A methionine on one helix of the target, a multi-sensor hybrid histidine kinase from Halomonas, marked a hydrophobic patch flanked by charged residues. The starting binder, an antibody Fv, laid three heavy-chain leucines against it.

Target sequence: MTLPLESLREFDIDAGLVYADGDQELYLEVLAMFHEQLTTEFAGLPQRLRTDITTDLARQAHTLKGSASSVGATHIAAAAQVIDQQIKEGKTSLEVELLDRLHASIQSALHELNSVL

Starting antibody: VH: QVQLQESGPGLVKPSETLSLTCTVSGGSTNFRLFEFTWIRQSPGKGLEWIGHILLGDITYYNPSLKSRLTISIDTSKTQFSLKLSSVTAADTAIYYCVRKKLLSYDIIWGQGTMVTVSS VL: DIQMTQSPSSLSASVGDRVTITCQASQDVGDDLNWYQQKPGKAPKLLIYDIDNLQTGVPSRFSGSGSGTDFTFTISSLQPEDIATYFCQHDGPQVSAFGGGTKVEIK

The predicted pose of the binder on its target:
């Protein structure tokens, strides 16, 4: 028996369920895809963004913003949005506090996802 | 390596049903994780979205075609299909199938198949 | 129903020129705006997704910008291999639509 989705604090379930047409089981499958992204494609991304911002890192930050928004991961989406915007404005370095906030949000989201998946 | 292959008759008579299949080879067998789309391009015209199926069973159709259109997926055969009834010459086009992984822009197009509607 | 109006329908430019193509949606499409390249006899190829993000393997001379209903695709320095027809696409979860295309030729 997994924890109910309403217990999640890192996810706005109503926003994520729109993507899954209200099907809670289907939403869990989409969350599993997001979990895989966080542990593979986005692994260590806040730390990697402390270095020179390559085209590939910029792409990863933008993709994280989009994926997080789609599944309702509002804290990740908010931090990634600021990062995405600053990179588009041409900043060559990002504030450590912003990257730490992204890192914390990802770790909190992973913790919650491990409890329901 | 994932590949998409369209197949079906190249010639269809007016008023009949156009039936195409797209066979997916390689890659993940969990079709609920992908969006599968049919798109057509008539000679000298642009691209037209026909419709797509996502999450294994949710379909959305171009309103101009909806009354004649069925898109379906057969996960046991790794195929998805298009049926378009009551065809006319206006349905003559190259038909493409497209697969997109959810939460990404991992997109694969088939090579397209020409379908001609003629007596 | 969403209409995508793309202009110009064709253009000719020299190698090295900056090329700009515009696309206007009949209503706000958010970030769901893509750009495709199609060469004769080939399936379309995605170049740019979500307004301004380059697909993997796409050269940096291609870019996109815009918001709401008005979008722009730019080739900063046209190359001979860029001869193609370019399409904008709105790709939402419930509906998708393509612009009419822009044929780009080299003088």
């Amino acid at each position: 028996m997994t924890l109910p989705l309403e217990s999640l604090r890192e996810f706005d379930i109503d926003a994520g369920l729109v993507y899954a047409d209200g099907d809670q089981e289907l939403y869990l499958e989409v969350l599993a895809m997001f979990h895989e992204q966080l542990t593979t494609e986005f692994a260590g991304l806040p730390q990697r963004l402390r270095t020179d911002i390559t085209t590939d890192l910029a792409r990863q930050a933008h993709t994280l913003k989009g994926s997080a928004s789609s599944v309702g991961a509002t804290h990740i989406a908010a931090a990634a949005q600021v990062i995405d915007q600053q990179i588009k404005e041409g900043k060559t370095s990002l504030e450590v506090e912003l990257l730490d906030r992204l890192h914390a949000s990802i770790q909190s989201a992973l913790h919650e996802l491990n409890s329901v998946l | 390596q994932v590949q998409l292959q369209e197949s079906g008759p190249g010639l269809v008579k007016p008023s009949e049903t156009l039936s195409l299949t797209c066979t997916v080879s390689g890659g993940s067998t969990n079709f609920r994780l992908f969006e599968f789309t049919w798109i057509r391009q008539s000679p000298g015209k642009g691209l037209e979205w026909i419709g797509h199926i996502l999450l294994g069973d949710i379909t959305y159709y171009n309103p101009s075609l909806k009354s004649r259109l069925t898109i379906s997926i057969d996960t046991s055969k790794t195929q998805f299909s298009l049926k378009l009834s009551s065809v006319t010459a206006a349905d003559t086009a190259i038909y493409y199938c497209v697969r997109k992984k959810l939460l990404s822009y991992d997109i694969i197009w088939g090579q397209g198949t020409m379908v001609t509607v003629s007596s | 129903d969403i209409q995508m109006t793309q202009s110009p329908s064709s253009l000719s430019a020299s190698v090295g020129d900056r090329v700009t193509i515009t696309c206007q949606a009949s209503q706000d499409v958010g970030d769901d705006l893509n750009w495709y390249q199609q060469k004769p006899g080939k399936a379309p190829k995605l170049l740019i997704y979500d307004i301004d993000n380059l697909q993997t393997g796409v050269p940096s001379r291609f870019s996109g910008s815009g918001s709401g209903t008005d979008f722009t695709f730019t080739i900063s320095s046209l190359q001979p291999e860029d001869i193609a027809t370019y399409f904008c696409q709105h790709d939402g979860p419930q509906v998708s639509a393509f612009g009419g295309g822009t044929k780009v030729e080299i003088k």

All structures and binding outcomes here were a model's plausible guesses, not measurements. Numbering is sequential along each chain shown.

## Round 1

The substitutions were heavy-chain Arg32Pro and Lys101Arg. Arg32, in CDR-H1, had formed a salt bridge with target Glu29, while Lys101, in CDR-H3, had grazed target Met33. Compared with the start, the pair produced roughly equivalent predicted binding and was not kept. Neither new residue held a contact, but heavy-chain Leu54 and Leu55 settled against target Tyr19 and Ala20, perhaps offsetting the lost bridge.

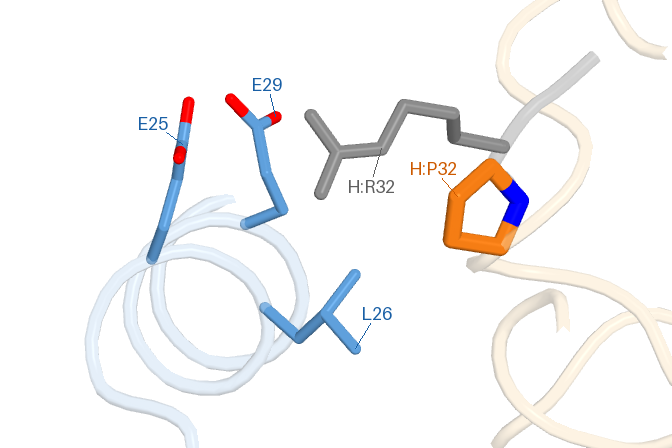
Heavy-chain Arg32Pro, with the old side chain gray, the new one orange, and target Glu25, Leu26 and Glu29 blue. Dashes in these pictures mark polar contacts in a single prediction; some don't hold up in repeat predictions, and the text doesn't count them.

## Round 2

Heavy-chain Arg32Phe replaced the partner of target Glu29, and light-chain Asn53Lys replaced a CDR-L2 residue hydrogen-bonded to target His62. Predicted affinity worsened greatly, and the start remained the current lead. The variant could not be placed reliably. Since proline had been tolerated at heavy-chain position 32, suspicion fell on the lysine, which target Lys88 might have repelled.

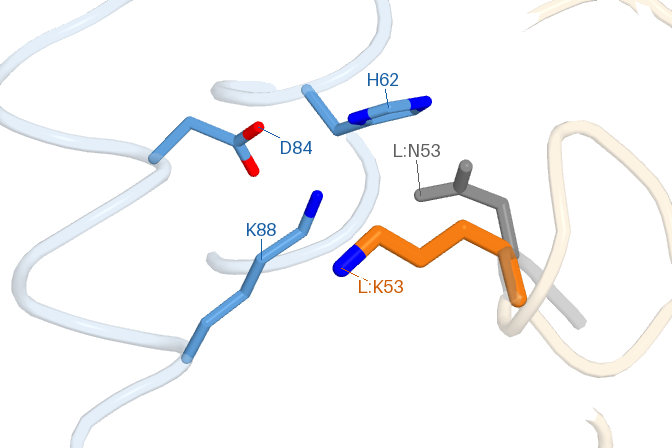
Light-chain Asn53Lys with target His62, Asp84 and Lys88.

## Round 3

Heavy-chain Leu33Arg and Leu103Thr changed two leucines resting on target Met33. Leu103, in CDR-H3, had also touched target Phe34, Gln37 and Val71, with backbone hydrogen bonds to Gln37 and Ser67. The variant showed sharply reduced predicted binding and was dropped. No trustworthy pose emerged. Adding polarity against a hydrophobic patch was plausibly costly, though neither substitution was tested alone.

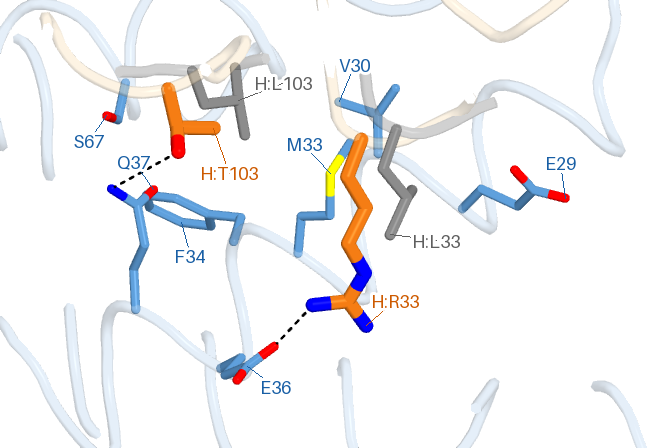
Heavy-chain Leu103Thr and Leu33Arg with target residues including Met33, Phe34, Glu36 and Gln37.

## Round 4

Heavy-chain Asn30Leu altered a CDR-H1 residue with no stable contact, while heavy-chain Leu103Pro altered the leucine in the hydrophobic patch. After both, the model gave a large loss in affinity relative to the current lead, which stayed. The binding geometry was uncertain. Proline lacks an amide hydrogen and restricts the backbone, so it may have disturbed both hydrogen bonding and packing.

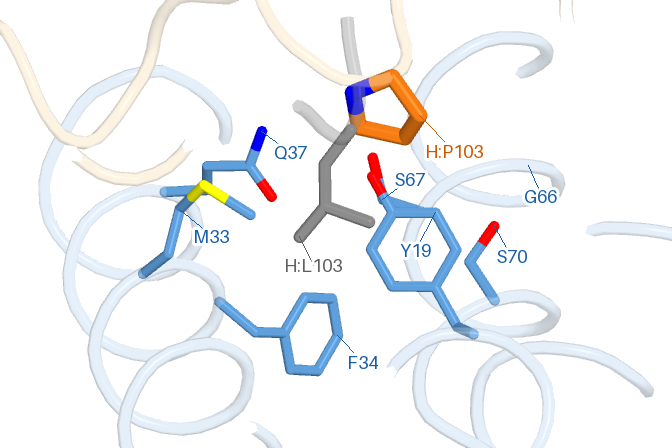
Heavy-chain Leu103Pro with target residues including Met33, Phe34, Gln37 and Ser67.

## Round 5

Heavy-chain Arg32Gln removed the charge facing target Glu29, and heavy-chain Leu103Val shortened the side chain touching target Phe34 and Val71. The bottom line was far poorer predicted binding, so neither was kept. The model found no convincing complex. Valine is hydrophobic too, which hinted that leucine's reach and shape mattered, although the glutamine could have contributed.

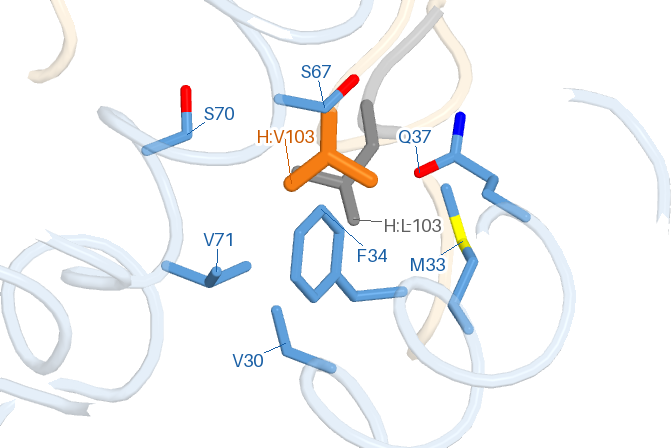
Heavy-chain Leu103Val with target residues including Met33, Phe34 and Val71.

## Round 6

Heavy-chain Leu54Arg changed a CDR-H2 residue without a steady partner, and light-chain Asp31Glu lengthened the CDR-L1 acid paired with target Lys65. Together they produced much tighter predicted binding than the start, and the variant became the current lead.

Glu31 kept the salt bridge, while Arg54 only brushed target Tyr19. Heavy-chain Leu55 gained packing against target Ala20, and light-chain Asp50 against target His62, which lost its hydrogen bond to light-chain Asn53. These modest shifts did not explain so large a gain.

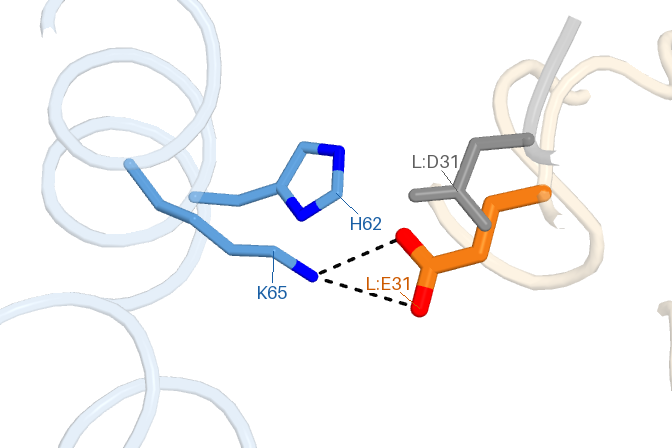
Light-chain Asp31Glu with target His62 and Lys65.

## Round 7

Next came heavy-chain Ile58Phe and light-chain Asp50Ser. Ile58, in CDR-H2, had lain against target Ala20 and Asp21, while Asp50 had touched and hydrogen-bonded to target His62. Modelled affinity worsened, and both were discarded. Phe58 met target Asp23 and Leu26 instead, and Ser50 scarcely reached His62. New hydrogen bonds, from heavy-chain Tyr60 to target Asp21 and light-chain Asn53 to His62, apparently failed to compensate.

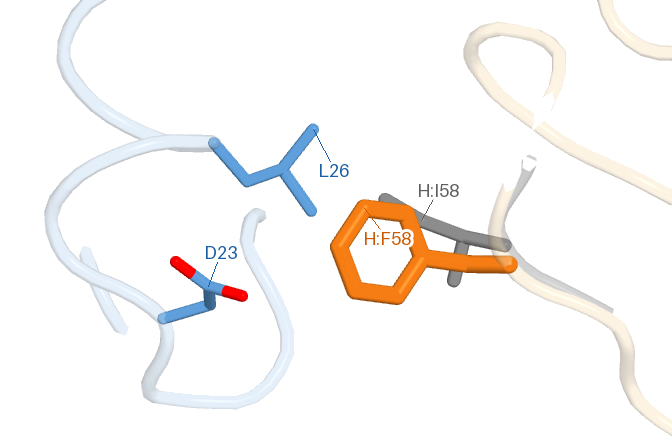
Heavy-chain Ile58Phe with target Asp23 and Leu26, the old binder superimposed on the new pose.

## Round 8

Heavy-chain Ile58Leu reshaped the side chain beside target Ala20 and Asp21, and heavy-chain Tyr105Thr replaced a CDR-H3 residue with no lasting contact. The variant showed improved predicted binding and became the current lead.

Leu58 kept both neighbours and added target Leu26, while Thr105 stayed unengaged. Heavy-chain Tyr60 and light-chain Asn53 gained hydrogen bonds to target Asp21 and His62, and heavy-chain Leu102 left target Tyr19. Leucine's branching may have fitted better, though removing the tyrosine could also have helped.

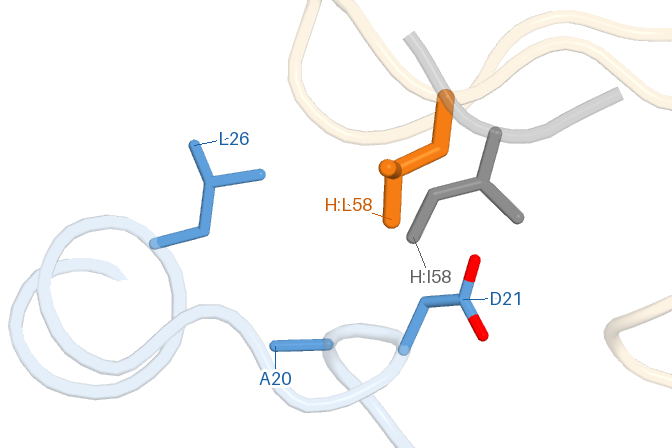
Heavy-chain Ile58Leu with target Ala20, Asp21 and Leu26.

## Round 9

Heavy-chain Leu55Tyr enlarged a CDR-H2 residue nestled among target Ala20, Leu26 and Val30. Light-chain Asp52Gly removed the acid bridging to target Lys88. After these changes, predicted affinity fell far below that of the current lead, which was retained.

Gly52 held no contact. Tyr55 lay against target Asp21 and Leu26 and hydrogen-bonded to the target's Tyr19 backbone, while heavy-chain Arg54 lost its own bond there. Heavy-chain Arg32 shifted toward target Asp23 and Leu26. Crowding by the ring and the missing bridge were both plausible causes.

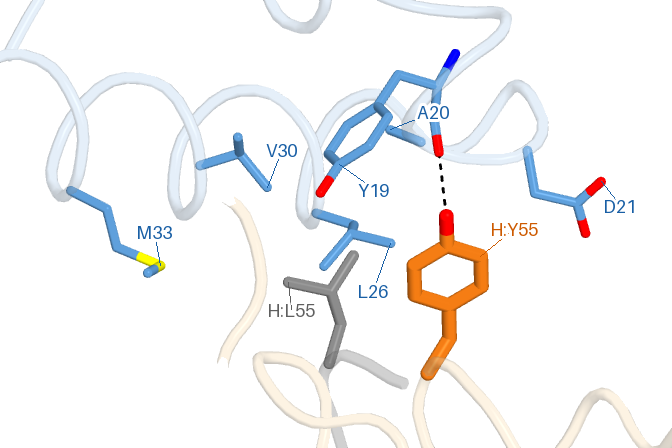
Heavy-chain Leu55Tyr with target residues including Tyr19, Asp21, Leu26 and Val30.

## Round 10

Heavy-chain Arg32Gly removed a side chain resting on target Glu29, and light-chain Asn53Lys replaced one hydrogen-bonded to target His62 and Lys88. The verdict was much poorer predicted binding, and the pair was rejected. No dependable pose was found. The echo of round 2 strengthened the case against lysine beside target Lys88, without isolating it.

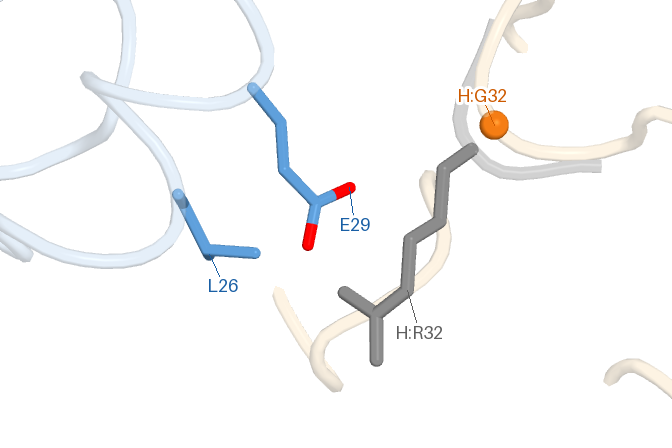
Heavy-chain Arg32Gly with target Leu26 and Glu29, the variant superimposed on the earlier design's pose.

## Round 11

Light-chain Asp50Asn and Leu54Asp both fell in CDR-L2. Asp50 had packed against and hydrogen-bonded to target His62, and the Leu54 backbone had bonded to target Arg59. Compared with the current lead, they produced looser predicted binding and were set aside. Asn50 kept the hydrogen bond but lost the packing, and Asp54 merely grazed Arg59. An acid near an arginine evidently did not guarantee a salt bridge.

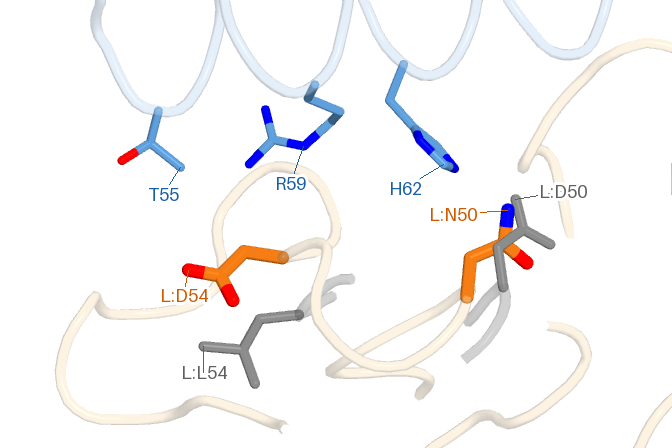
Light-chain Asp50Asn and Leu54Asp with target Thr55, Arg59 and His62.

## Round 12

Heavy-chain Arg54Leu removed the arginine that touched target Tyr19 and bonded to its backbone. Light-chain Asp52Lys reversed the charge paired with target Lys88. Computed affinity worsened severely, leaving the current lead in place. The new contacts could not be assigned with confidence, but repulsion between the lysines was a likely contributor, and round 9 had also sacrificed this bridge.

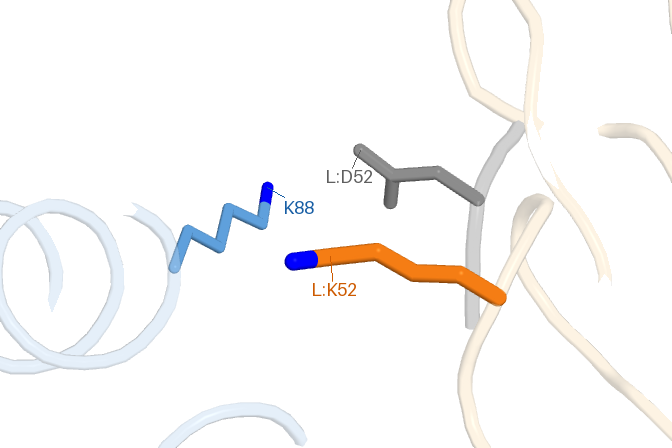
Light-chain Asp52Lys with target Lys88.

## Round 13

Heavy-chain Leu33Lys changed a CDR-H1 residue lying on target Met33, and heavy-chain Thr105Val changed one with no steady contact. The variant showed improved modelled binding and became the current lead.

Lys33 still touched Met33 and added a salt bridge to target Glu36, while Val105 remained unengaged. Lysine's hydrocarbon stem can pack while its tip pairs with an acid, a likely advantage here, though valine's share was unknown. Arginine at this position in round 3 had been confounded by the loss of heavy-chain Leu103.

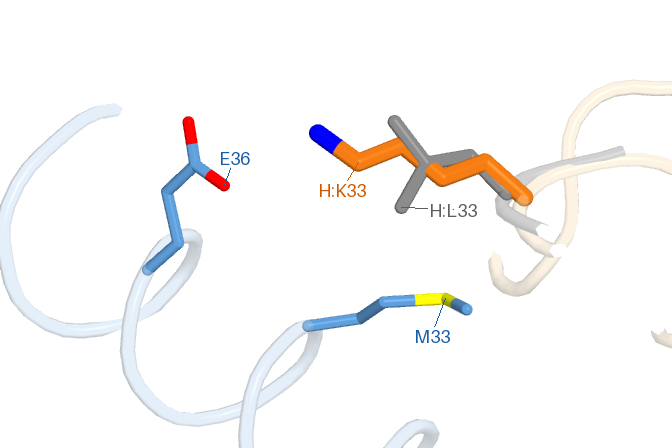
Heavy-chain Leu33Lys with target Met33 and Glu36.

## Round 14

Heavy-chain Arg54Ala truncated the partner of target Tyr19, and light-chain Glu31Asp shortened the partner of target Lys65. Afterward the binder showed a predicted loss in affinity against the current lead, and neither was kept. Asp31 preserved the bridge, but Ala54 lost contact, suggesting the arginine was missed. New packing of heavy-chain Leu102 on target Tyr19 and Leu103 on target Val30 seemed insufficient.

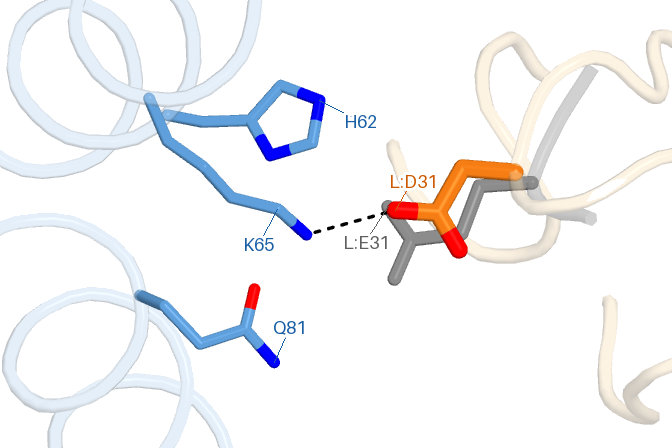
Light-chain Glu31Asp with target His62, Lys65 and Gln81.

## Round 15

Heavy-chain Arg54Phe again changed the partner of target Tyr19, alongside light-chain Gln55Glu, where the CDR-L2 glutamine had just reached target Arg59. On balance, predicted binding was essentially unaffected, and the current lead stayed.

Phe54 only skimmed Tyr19. Target Arg59 gained salt bridges with Glu55 and heavy-chain Asp106 but lost its bond to the light-chain Leu54 backbone. Gains around Arg59 may have cancelled losses around Tyr19.

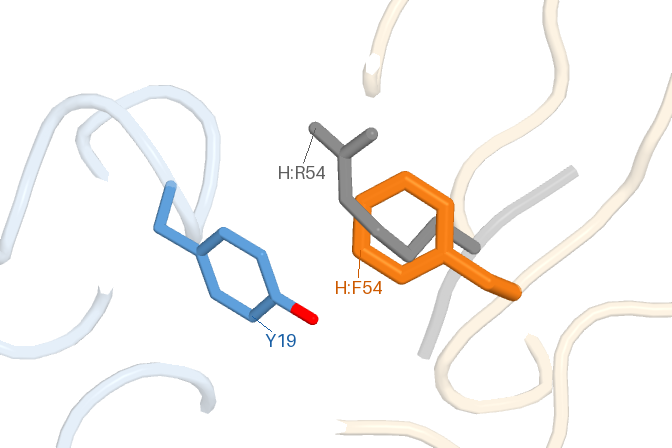
Heavy-chain Arg54Phe with target Tyr19.

## Round 16

Heavy-chain Arg54Ser and Leu103Glu replaced two residues touching target Tyr19. The leucine had also contacted target Met33, Phe34, Gln37, Ser67 and Val71. Against the current lead, the pair produced far looser predicted binding and was dropped.

Ser54 held no contact, and Glu103 lay against target Gly66, Ser67 and Ser70, hydrogen-bonding to the last. Heavy-chain Leu102 also left target Met33. Burying a carboxylate is costly, which probably drove Glu103 out of the hydrophobic patch.

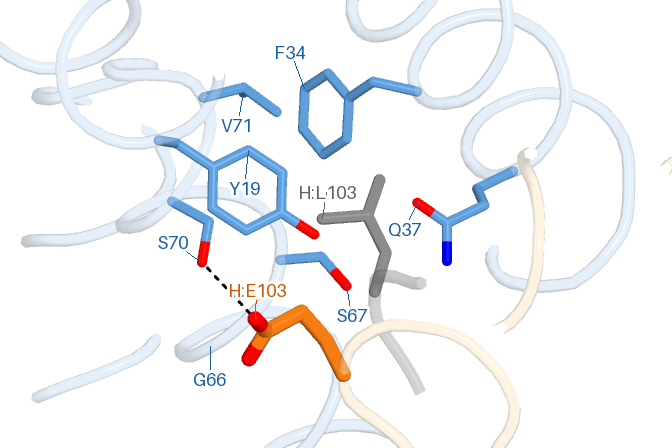
Heavy-chain Leu103Glu with target residues including Phe34, Gly66, Ser67 and Ser70.

## Round 17

Heavy-chain Leu58Val trimmed the residue touching target Ala20, Asp21 and Leu26, while light-chain Gln55Glu charged the one grazing target Arg59. The net result was improved predicted affinity, and both were carried forward.

Val58 touched only Asp21, while Glu55 and heavy-chain Asp106 again bridged to Arg59. Heavy-chain Leu103 gained target Val30, although some contacts lapsed, including the hydrogen bond from light-chain Asn53 to target His62. The bridges plausibly paid off because heavy-chain Arg54 remained, unlike in round 15, but valine's contribution was not separated.

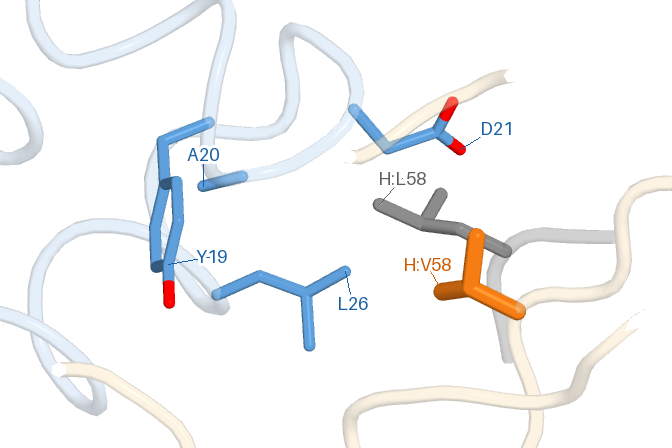
Heavy-chain Leu58Val with target Tyr19, Ala20, Asp21 and Leu26.

## What the predictions favored

The round 17 design was best overall, with far better predicted binding than the start. It carried heavy-chain Leu33Lys, Leu54Arg, Ile58Val and Tyr105Val, plus light-chain Asp31Glu and Gln55Glu.

Final antibody: VH: QVQLQESGPGLVKPSETLSLTCTVSGGSTNFRKFEFTWIRQSPGKGLEWIGHIRLGDVTYYNPSLKSRLTISIDTSKTQFSLKLSSVTAADTAIYYCVRKKLLSVDIIWGQGTMVTVSS VL: DIQMTQSPSSLSASVGDRVTITCQASQDVGEDLNWYQQKPGKAPKLLIYDIDNLETGVPSRFSGSGSGTDFTFTISSLQPEDIATYFCQHDGPQVSAFGGGTKVEIK

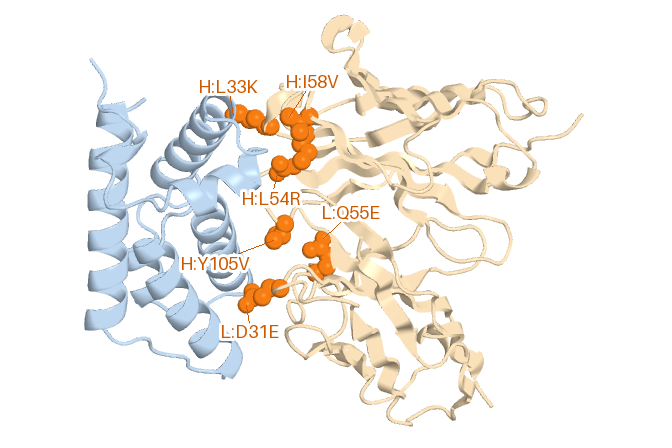
The final complex, with the target pale blue, the binder pale orange and side chains that differ from the start as orange spheres.

On the heavy chain, the predictions favored a hydrophobic centre: Leu103 among target Met33, Phe34 and Val71, Leu102 on target Met33, and Leu55 on target Leu26 and Val30. Around it they favored lysine at position 33 reaching target Glu36, arginine at 54 bonding to the target's Tyr19 backbone, and an aliphatic residue at 58. Heavy-chain Arg32 appeared more negotiable.

On the light chain, they favored acids facing the target's basic residues, with Glu31, Asp52 and Glu55 meeting target Lys65, Lys88 and Arg59 respectively. Light-chain Asp50 and Asn53 supplied small polar partners for target His62.

Although every substitution was judged as part of a pair, the predictions argued most strongly against shorter, polar or proline replacements for heavy-chain Leu103, losing the acid at light-chain position 52, and placing lysine opposite target Lys88. More tentatively, they disfavored aromatic rings at heavy-chain positions 55 and 58.